Designing a minibinder for a Pyrodictium exosome protein

The site on this exosome protein from Pyrodictium poses a problem of mixed chemistry. Arginines and acidic residues lie among aromatic and aliphatic side chains, along with exposed backbone. A binder has to cover the nonpolar patches while leaving the charged groups with either a partner or access to water. All structures and binding outcomes described here come from computation, and none has been measured.

Target sequence: MSAPSKVIRVEIAAHAHATEDVNRVKQAILNIVPESLHEKVEFTLYTLEGHYNNPITRIVVRLEGNAAEEFVRGLAERLDKESKKIIAMMLENRYDAKQGRFYLRFSKQDAFLGELRFYDGDDVIHVMINLRGTPRLDKAINVLKELGLVS

Starting binder sequence: MEGVRILQFPIELDGKPAVEIKIDLPADATKEDKEKAKEIGEKISKKLGKPAEIMILVDGVPVAYYIFREEDLNN

Co-folded model of the target and the binder:
């Protein structure tokens, strides 16, 4: 048996508000997923309660094991040096060591146009990366360096 | 509330500093617990003086999503 992946799971999520085309939001998510993984993509839709009882559709893709690691390595190939410096600076404030989870936000609008851009505003694609064997920040940094997300 | 995990991350809303708040409730959370979680998120936003993006989860599954904006801070 091969060694277990360094990434347990990835969760990619974005919201479609009541006036938005769900298929457009799905396309934005697909645009940040490597084409090699598109046949493995399954969209799960949740209806969330929003402010003033307005429904919000949360669109979720879950990748596990080797597919999750391939996604992370794919991000690392697309991101430039400046983006990787930003990831390194964000890590302390975006890492949940108890669960081994790292959180990123990308512009949903730019993703729909085929561009990968960190964006801390609203209307984003949320990416959660669950790392294996990273109970402390220094372990998470080492794994992310190996995966190529941190220089 | 017992078994509740709260995560907070800095973000930006409407060009202004804001906070993302995730409140993860245990699997047996009641409707009352979810309402209390919303109130906790709003109190954090008011205490920080920042708008907030609040996600309420039950056993890691999202059930509600609110944006508590600057105008809501004055109420």
């Amino acid at each position: 048996m091969s060694a277990p992946s360094k990434v347990i799971r990835v969760e990619i999520a974005a919201h479609a508000h009541a006036t938005e085309d769900v298929n457009r939001v799905k396309q934005a998510i697909l645009n940040i997923v490597p084409e090699s993984l598109h046949e493995k993509v399954e969209f799960t839709l949740y209806t969330l309660e929003g402010h003033y009882n307005n429904p919000i559709t949360r669109i979720v893709v879950r990748l596990e094991g080797n597919a999750a690691e391939e996604f992370v390595r794919g991000l690392a190939e697309r991101l430039d040096k400046e983006s990787k410096k930003i990831i390194a600076m964000m890590l302390e404030n975006r890492y949940d060591a108890k669960q081994g989870r790292f959180y990123l936000r990308f512009s949903k609008q730019d993703a729909f146009l085929g561009e990968l851009r960190f964006y801390d505003g609203d209307d984003v694609i949320h990416v959660m990366i669950n790392l294996r064997g990273t109970p402390r920040l220094d372990k998470a940094i080492n794994v992310l360096k190996e995966l190529g997300l941190v220089s | 509330m017992e078994g509740v995990r709260i995560l907070q991350f800095p973000i930006e809303l409407d060009g202004k500093p804001a906070v993302e708040i995730k409140i993860d409730l245990p699997a047996d959370a009641t409707k009352e617990d979810k309402e209390k979680a919303k109130e906790i998120g709003e109190k954090i936003s008011k205490k920080l003086g920042k708008p907030a993006e609040i996600m309420i989860l039950v056993d890691g599954v999202p059930v509600a999503y609110y944006i508590f904006r600057e105008e809501d801070l004055n109420n």

The 75-residue binder starts out with strand 1 lying across target R94, D96, Y103 and R105 and pairing with the backbone of target D120. Its strand 4 pairs with the backbone of target E49, while strands 2 and 3 reach in with charged and nonpolar side chains. All mutations are in the binder. Each mutant is made from, and compared with, the best design so far, called the current lead.

Q: Suppose M55L is introduced. What happens to binding?

A: Predicted binding increases greatly. On binder strand 3, methionine lies against target L48 and R58. Leucine keeps only the R58 contact, while binder I67 gains a backbone hydrogen bond to target H51. A shorter, less flexible side chain may let the neighboring strand settle better, though the contacts hardly account for so large a gain. M55L is carried forward.

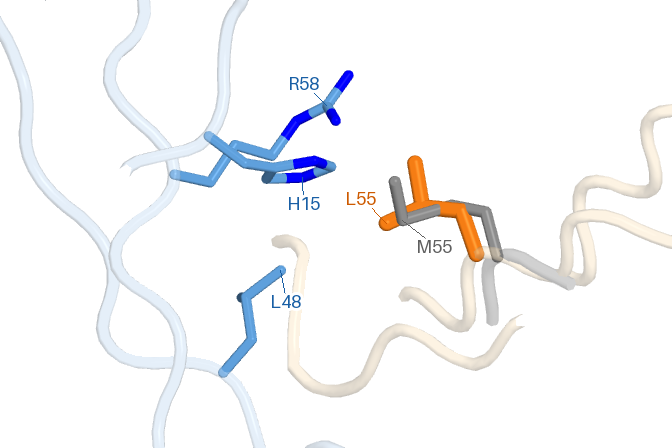
M55L near target H15, L48 and R58, with the old side chain in gray, the new one in orange and target residues in blue. Dashes in these pictures mark polar contacts in a single prediction; the text goes by what most predictions agree on, which may be fewer bonds.

Q: Is P10M likely to make the binder stickier toward the target?

A: No, it is predicted to be less sticky. The proline in binder strand 1 rests on target N93 and makes a backbone hydrogen bond to target R94, whereas methionine only grazes them. Binder strand 4 also loses contacts with target E49, H51 and I56. Proline's ring probably holds the backbone in a shape that suits this spot. The lead is unchanged.

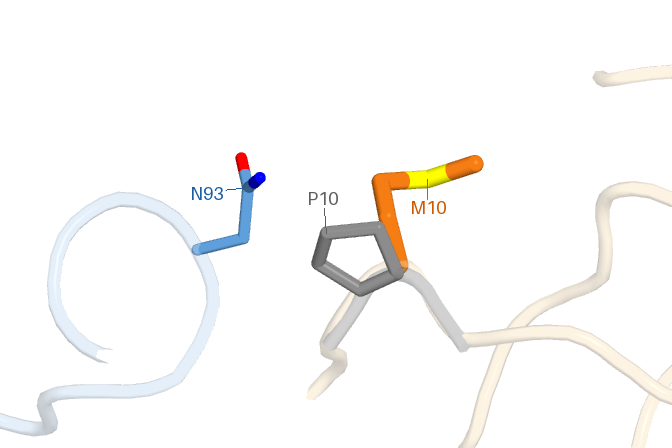
P10M beside target N93.

Q: Is this binder improved by R5E+F9L+I67T?

A: It appears not; predicted binding stays about the same. On binder strand 1, E5 gives up the arginine's faint contact with target K98 and Q99, and L9 keeps target Y103 but loses R94. Binder K22 also leaves Y103. On strand 4, T67 retains the hydrogen bond to target H51, as a backbone interaction can. The combination is tolerated but not adopted.

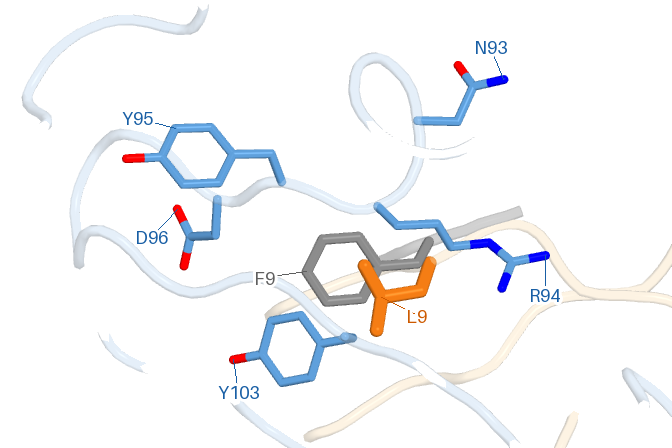
F9L among target N93, R94, Y95, D96 and Y103.

Q: What happens to binding with Y66K?

A: Predicted binding decreases. The tyrosine on binder strand 4 covers target G50 and H51 and hydrogen-bonds to target E49. Lysine touches and hydrogen-bonds to H51 alone. Binder K38 gains a salt bridge with E49, but binder I67 loses its bond to H51. A broad ring probably covers the exposed backbone at a glycine better than a thin chain does, and Y66 stays.

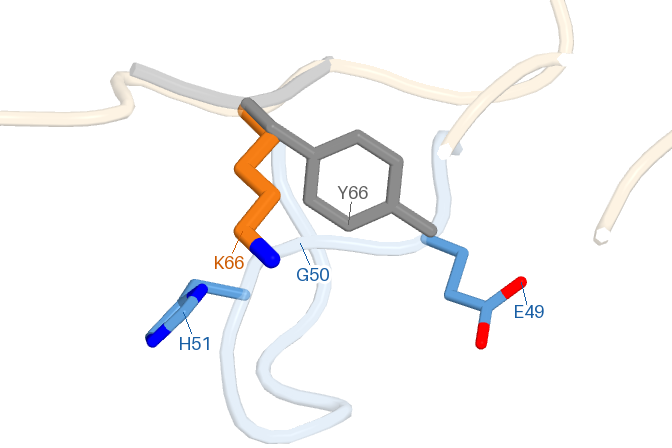
Y66K beside target E49, G50 and H51.

Q: Is R5E+F9L+Y65L likely to make the binder stickier?

A: No, it is likely less sticky. Binder E5 just brushes target Q99, and L9 again loses target R94. On strand 4, L65 preserves the tyrosine's contacts with target H15, I56 and the E49 backbone. Elsewhere, binder P10 loses its hydrogen bond to R94, and binder K22 leaves target Y103. Since R5E+F9L is tolerated alongside I67T, suspicion falls on Y65L, but no mutant tests it alone. None is kept.

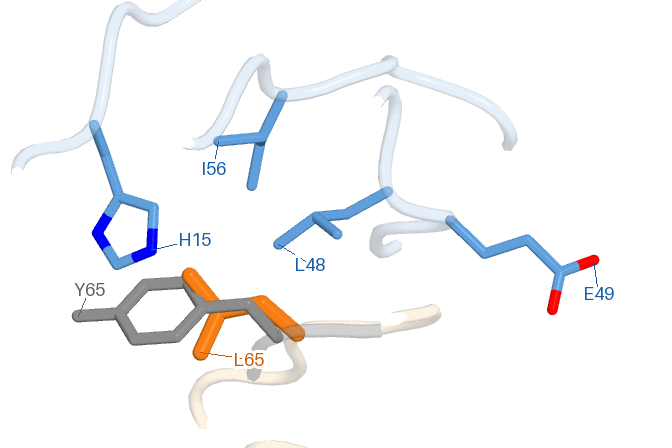
Y65L among target H15, L48, E49 and I56.

Q: Does L7M improve the binder?

A: It appears not; predicted binding worsens. The leucine on binder strand 1 lightly touches target D96 and Y103. Methionine leans more fully on Y103, but binder K22 loses its own contact with that ring. The longer chain may crowd its neighbor, so a closer contact at one position need not help overall. L7 stays.

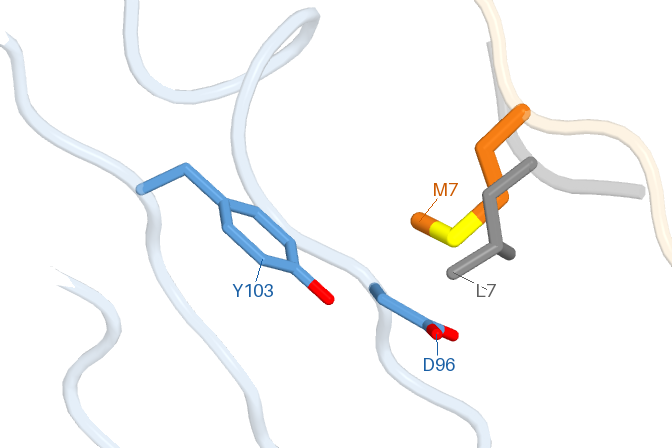
L7M beside target D96 and Y103.

Q: Suppose E53A is introduced. How does binding respond?

A: Predicted binding decreases. The glutamate on binder strand 3 forms a salt bridge with target R105, while alanine makes no lasting contact. Binder K22 loses target Y103 as well. Some like-charge pairings disappear, including binder D14 near target D122, but that relief seems not to repay the loss of a partner for the arginine. E53 stays.

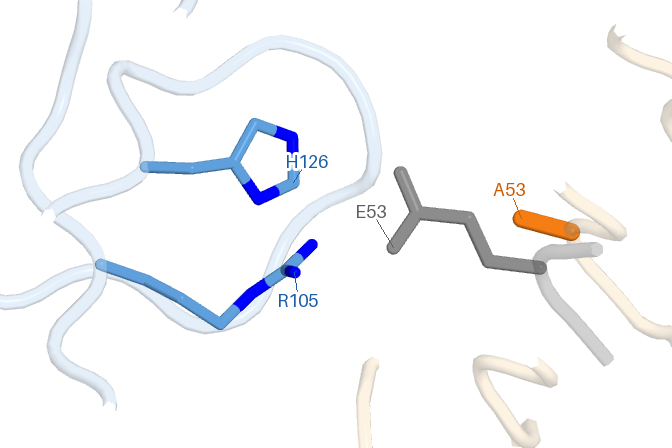
E53A near target R105 and H126.

Q: Would L55I make the binder stickier?

A: No, it is predicted to be far less sticky. Binder L55 sits against target R58, which isoleucine scarcely reaches, and binder K22 comes off target Y103. These isomers differ in where they branch. With methionine also poorer here, the position seems to need leucine's particular shape more than hydrophobicity in general. L55 stays.

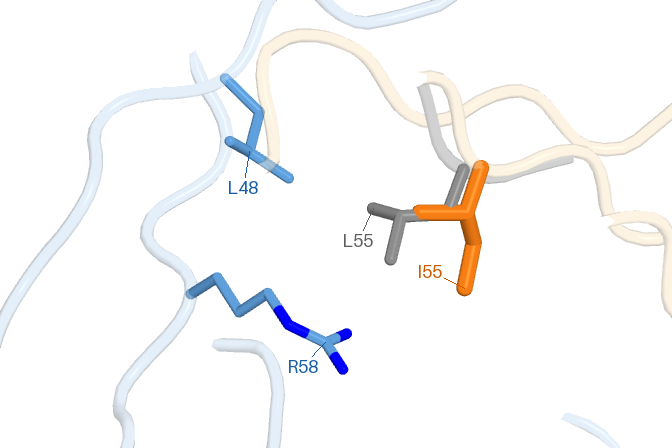
L55I beside target L48 and R58.

Q: Is this binder improved by I11Y+V63L+R69N?

A: It appears so; predicted binding improves. On binder strand 1, isoleucine touches only target R105, while tyrosine extends to D120 and G121. A flat ring with a polar tip plausibly suits this charged surface. Binder L63 keeps the backbone pairing with target E49, and N69, in a loop, gives up a salt bridge with target D122.

Elsewhere, binder E20 gains a salt bridge with target R94, binder D72 hydrogen-bonds to target H51, and like-charge pairings with target D122 and R58 disappear. Binder Y66 loses its hydrogen bond to E49. This comparison cannot divide the credit, and all three mutations enter the current lead.

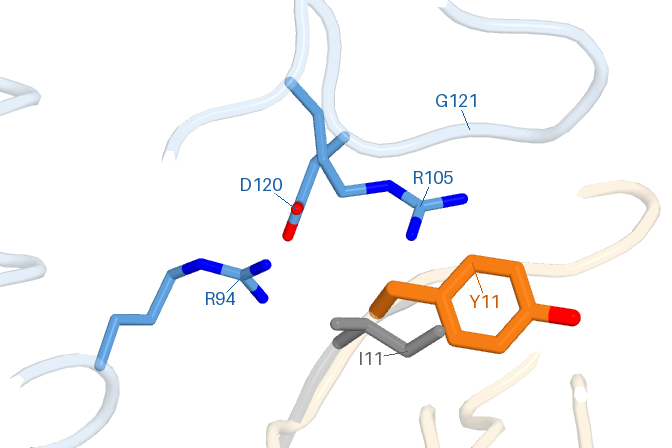
I11Y among target R94, R105, D120 and G121.

Q: What happens to binding with L7I+F9Y+Y66H?

A: Predicted binding drops sharply. Binder I7 loses target D96 and Y103, Y9 keeps Y103 but loses R94, and H66 only skims target E49, G50 and H51. Binder P10 also lets go of target N93 and R94, and binder Y11 of target D120. The substitutions look conservative, yet together they loosen strands 1 and 4. The lead stands.

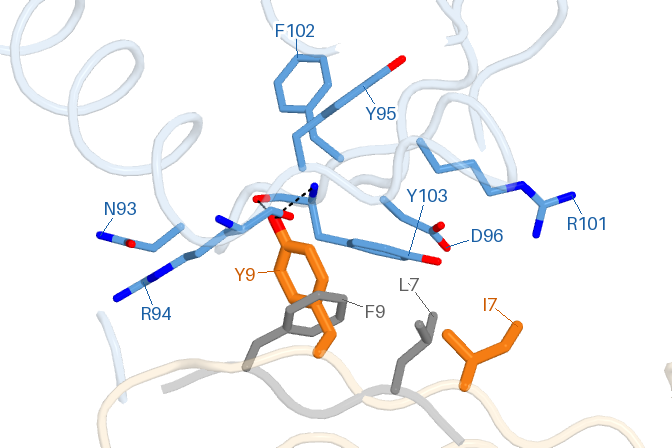
F9Y and L7I near target R94, D96, R101 and Y103.

Q: Is F9E+P62L+L63H likely to make the binder stickier?

A: No, it is likely far less sticky, and no reliable bound arrangement emerges. In the current lead, binder F9 lies against target R94 and Y103, P62 nestles against target Y46, L48 and R58, and L63 pairs with the target E49 backbone. Replacing an aromatic ring with a charge or removing the proline could each hurt, but their effects cannot be separated. The mutant is dropped.

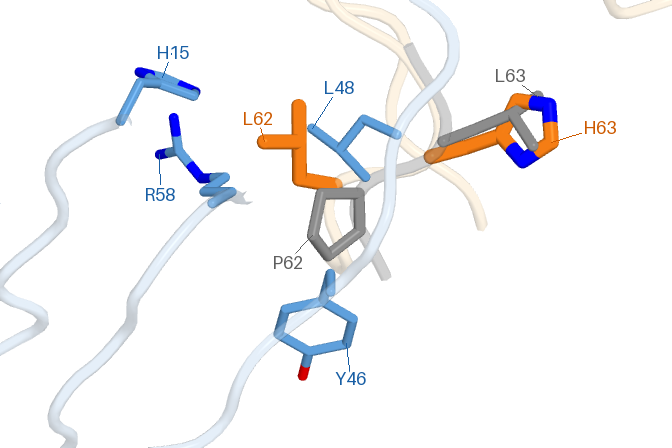
P62L and L63H overlaid on the current lead's pose, near target H15, Y46, L48 and R58.

Q: Does E20K+E53Q+Y65F improve the binder?

A: It appears not; predicted binding is much worse, and the binder's placement becomes uncertain. In the current lead, binder E20 on strand 2 bridges to target R94 and R105, and binder E53 also pairs with R105. Reversing one charge and neutralizing the other plausibly spoils this arrangement, consistent with E53A. Any cost of removing the hydroxyl from binder Y65, near target H15 and I56, is unknown. None is kept.

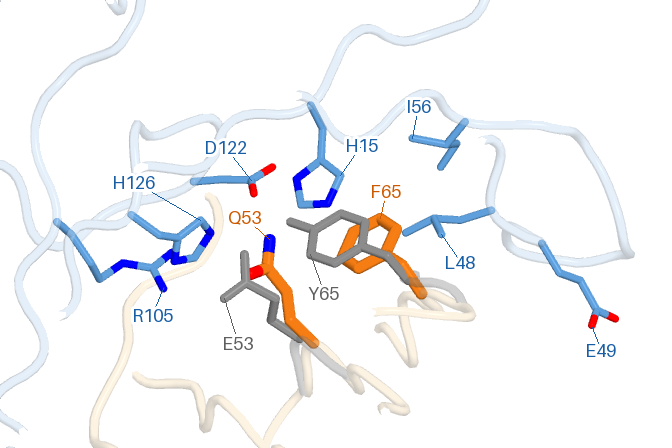
Y65F and E53Q overlaid on the current lead's pose, near target H15, I56, R105 and H126.

Q: Suppose Y11I is introduced. What happens to binding?

A: Predicted binding decreases. Binder position 11 keeps target R105 but no longer reaches D120 and G121. Because this reverses just one part of I11Y+V63L+R69N, it shows that the tyrosine contributes in the current lead, probably through its wider coverage. Y11 stays.

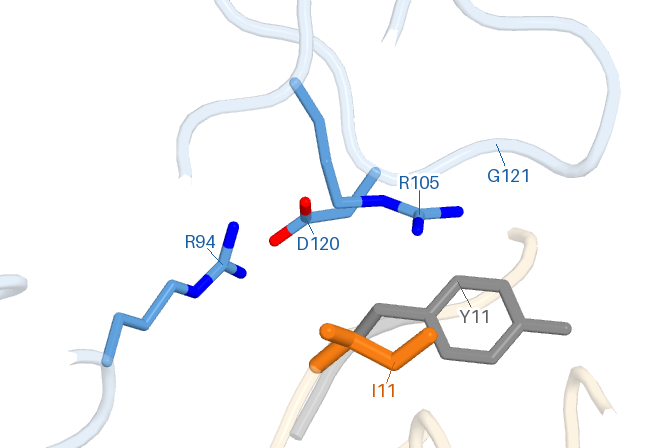
Y11I among target R94, R105, D120 and G121.

Q: Would E12W+L63F+A64R make the binder stickier?

A: No, it is expected to be far less sticky. Binder W12 keeps the backbone bond to target D120 and adds contact there, and R64 touches target E49 without forming a salt bridge. Binder F63, however, loses the backbone pairing with E49. Binder D72 loses its bond to target H51, and binder D14 again approaches the like-charged target D122. The extra bulk may pry strand 4 from its partner. The lead is unchanged.

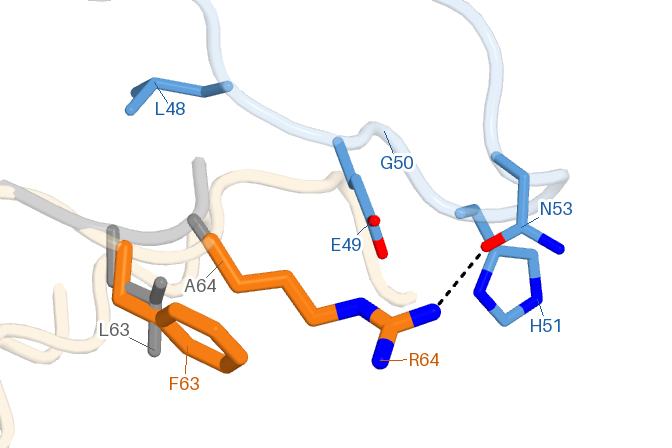
A64R and L63F beside target L48, E49, G50 and H51.

Q: Is this binder improved by L7K?

A: It appears not; predicted binding worsens greatly, and the binder shifts on the target. Lysine abandons the leucine's contacts with target D96 and Y103, hydrogen-bonds to target Q99 and ends up near the positive target R101. Binder F9 and P10 lose target R94, and binder Y11 loses target G121. Repulsion and lost nonpolar contact probably combine to unseat strand 1. L7 stays.

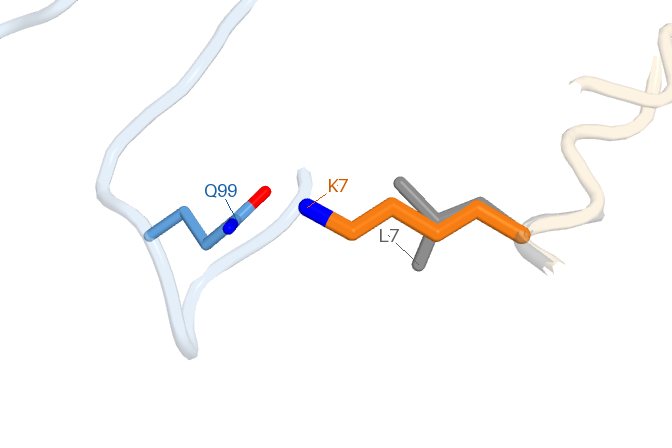
L7K near target Q99, with the old binder overlaid on the new pose.

Q: How does binding respond to P62K?

A: Predicted binding falls steeply, and the complex cannot be modelled with confidence. Binder P62 fits against target Y46, L48 and R58. Lysine would replace a compact, rigid ring with a flexible chain and bring a positive charge near the arginine, either of which could explain the loss. P62 stays.

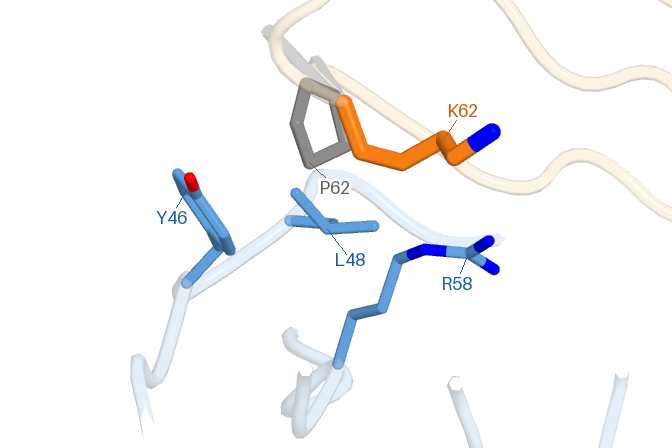
P62K overlaid on the current lead's pose, beside target Y46, L48 and R58.

Q: Is R5Y+K38A+Y65Q likely to make the binder stickier?

A: No, it is likely far less sticky, with no trustworthy bound structure. In the current lead, binder R5 touches target Q99, K38 on helix 1 forms a salt bridge with target E49, and Y65 lies against target H15 and I56. Losing that charge pair and trading a ring for a polar amide may both matter, but neither is isolated. The mutant is set aside.

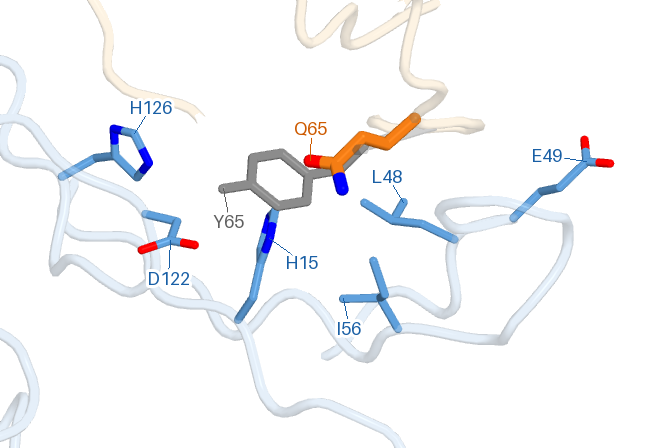
Y65Q near target H15, L48, E49 and I56.

The best design overall is the starting binder with I11Y+M55L+V63L+R69N. It is predicted to bind far better than the start, and its interface is modelled with confidence.

Final binder sequence: MEGVRILQFPYELDGKPAVEIKIDLPADATKEDKEKAKEIGEKISKKLGKPAEILILVDGVPLAYYIFNEEDLNN

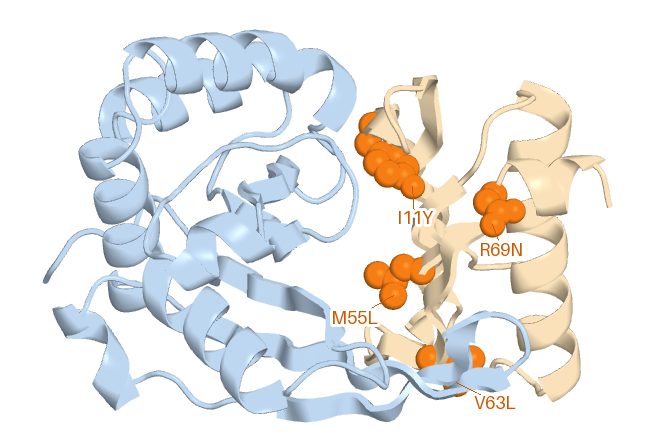
The final complex, with the target in pale blue, the binder in pale orange and side chains that differ from the start as orange spheres.

For this target, the predictions favor backbone pairing at both ends of the site, from binder E12 to target D120 and from binder L63 and Y65 to target E49. On binder strand 1, they favor leucine at position 7 against target Y103, proline at 10 against target N93 and R94, and tyrosine at 11 across target R105, D120 and G121. On strands 3 and 4, they favor leucine at 55 against target R58, proline at 62 against target Y46 and L48, and tyrosine at 66 over target G50 and H51.

They also favor an acid at binder position 53 to partner target R105. Binder F9, E20 and Y65 look worth keeping, though they change only in combinations, and F9L is tolerated in one. The predictions argue against lysine at binder positions 7, 62 and 66 and, less certainly, against added bulk at 63 and 64. Even swaps between similar nonpolar side chains call for care at binder positions 7 and 55, where shape appears to matter as much as chemical class.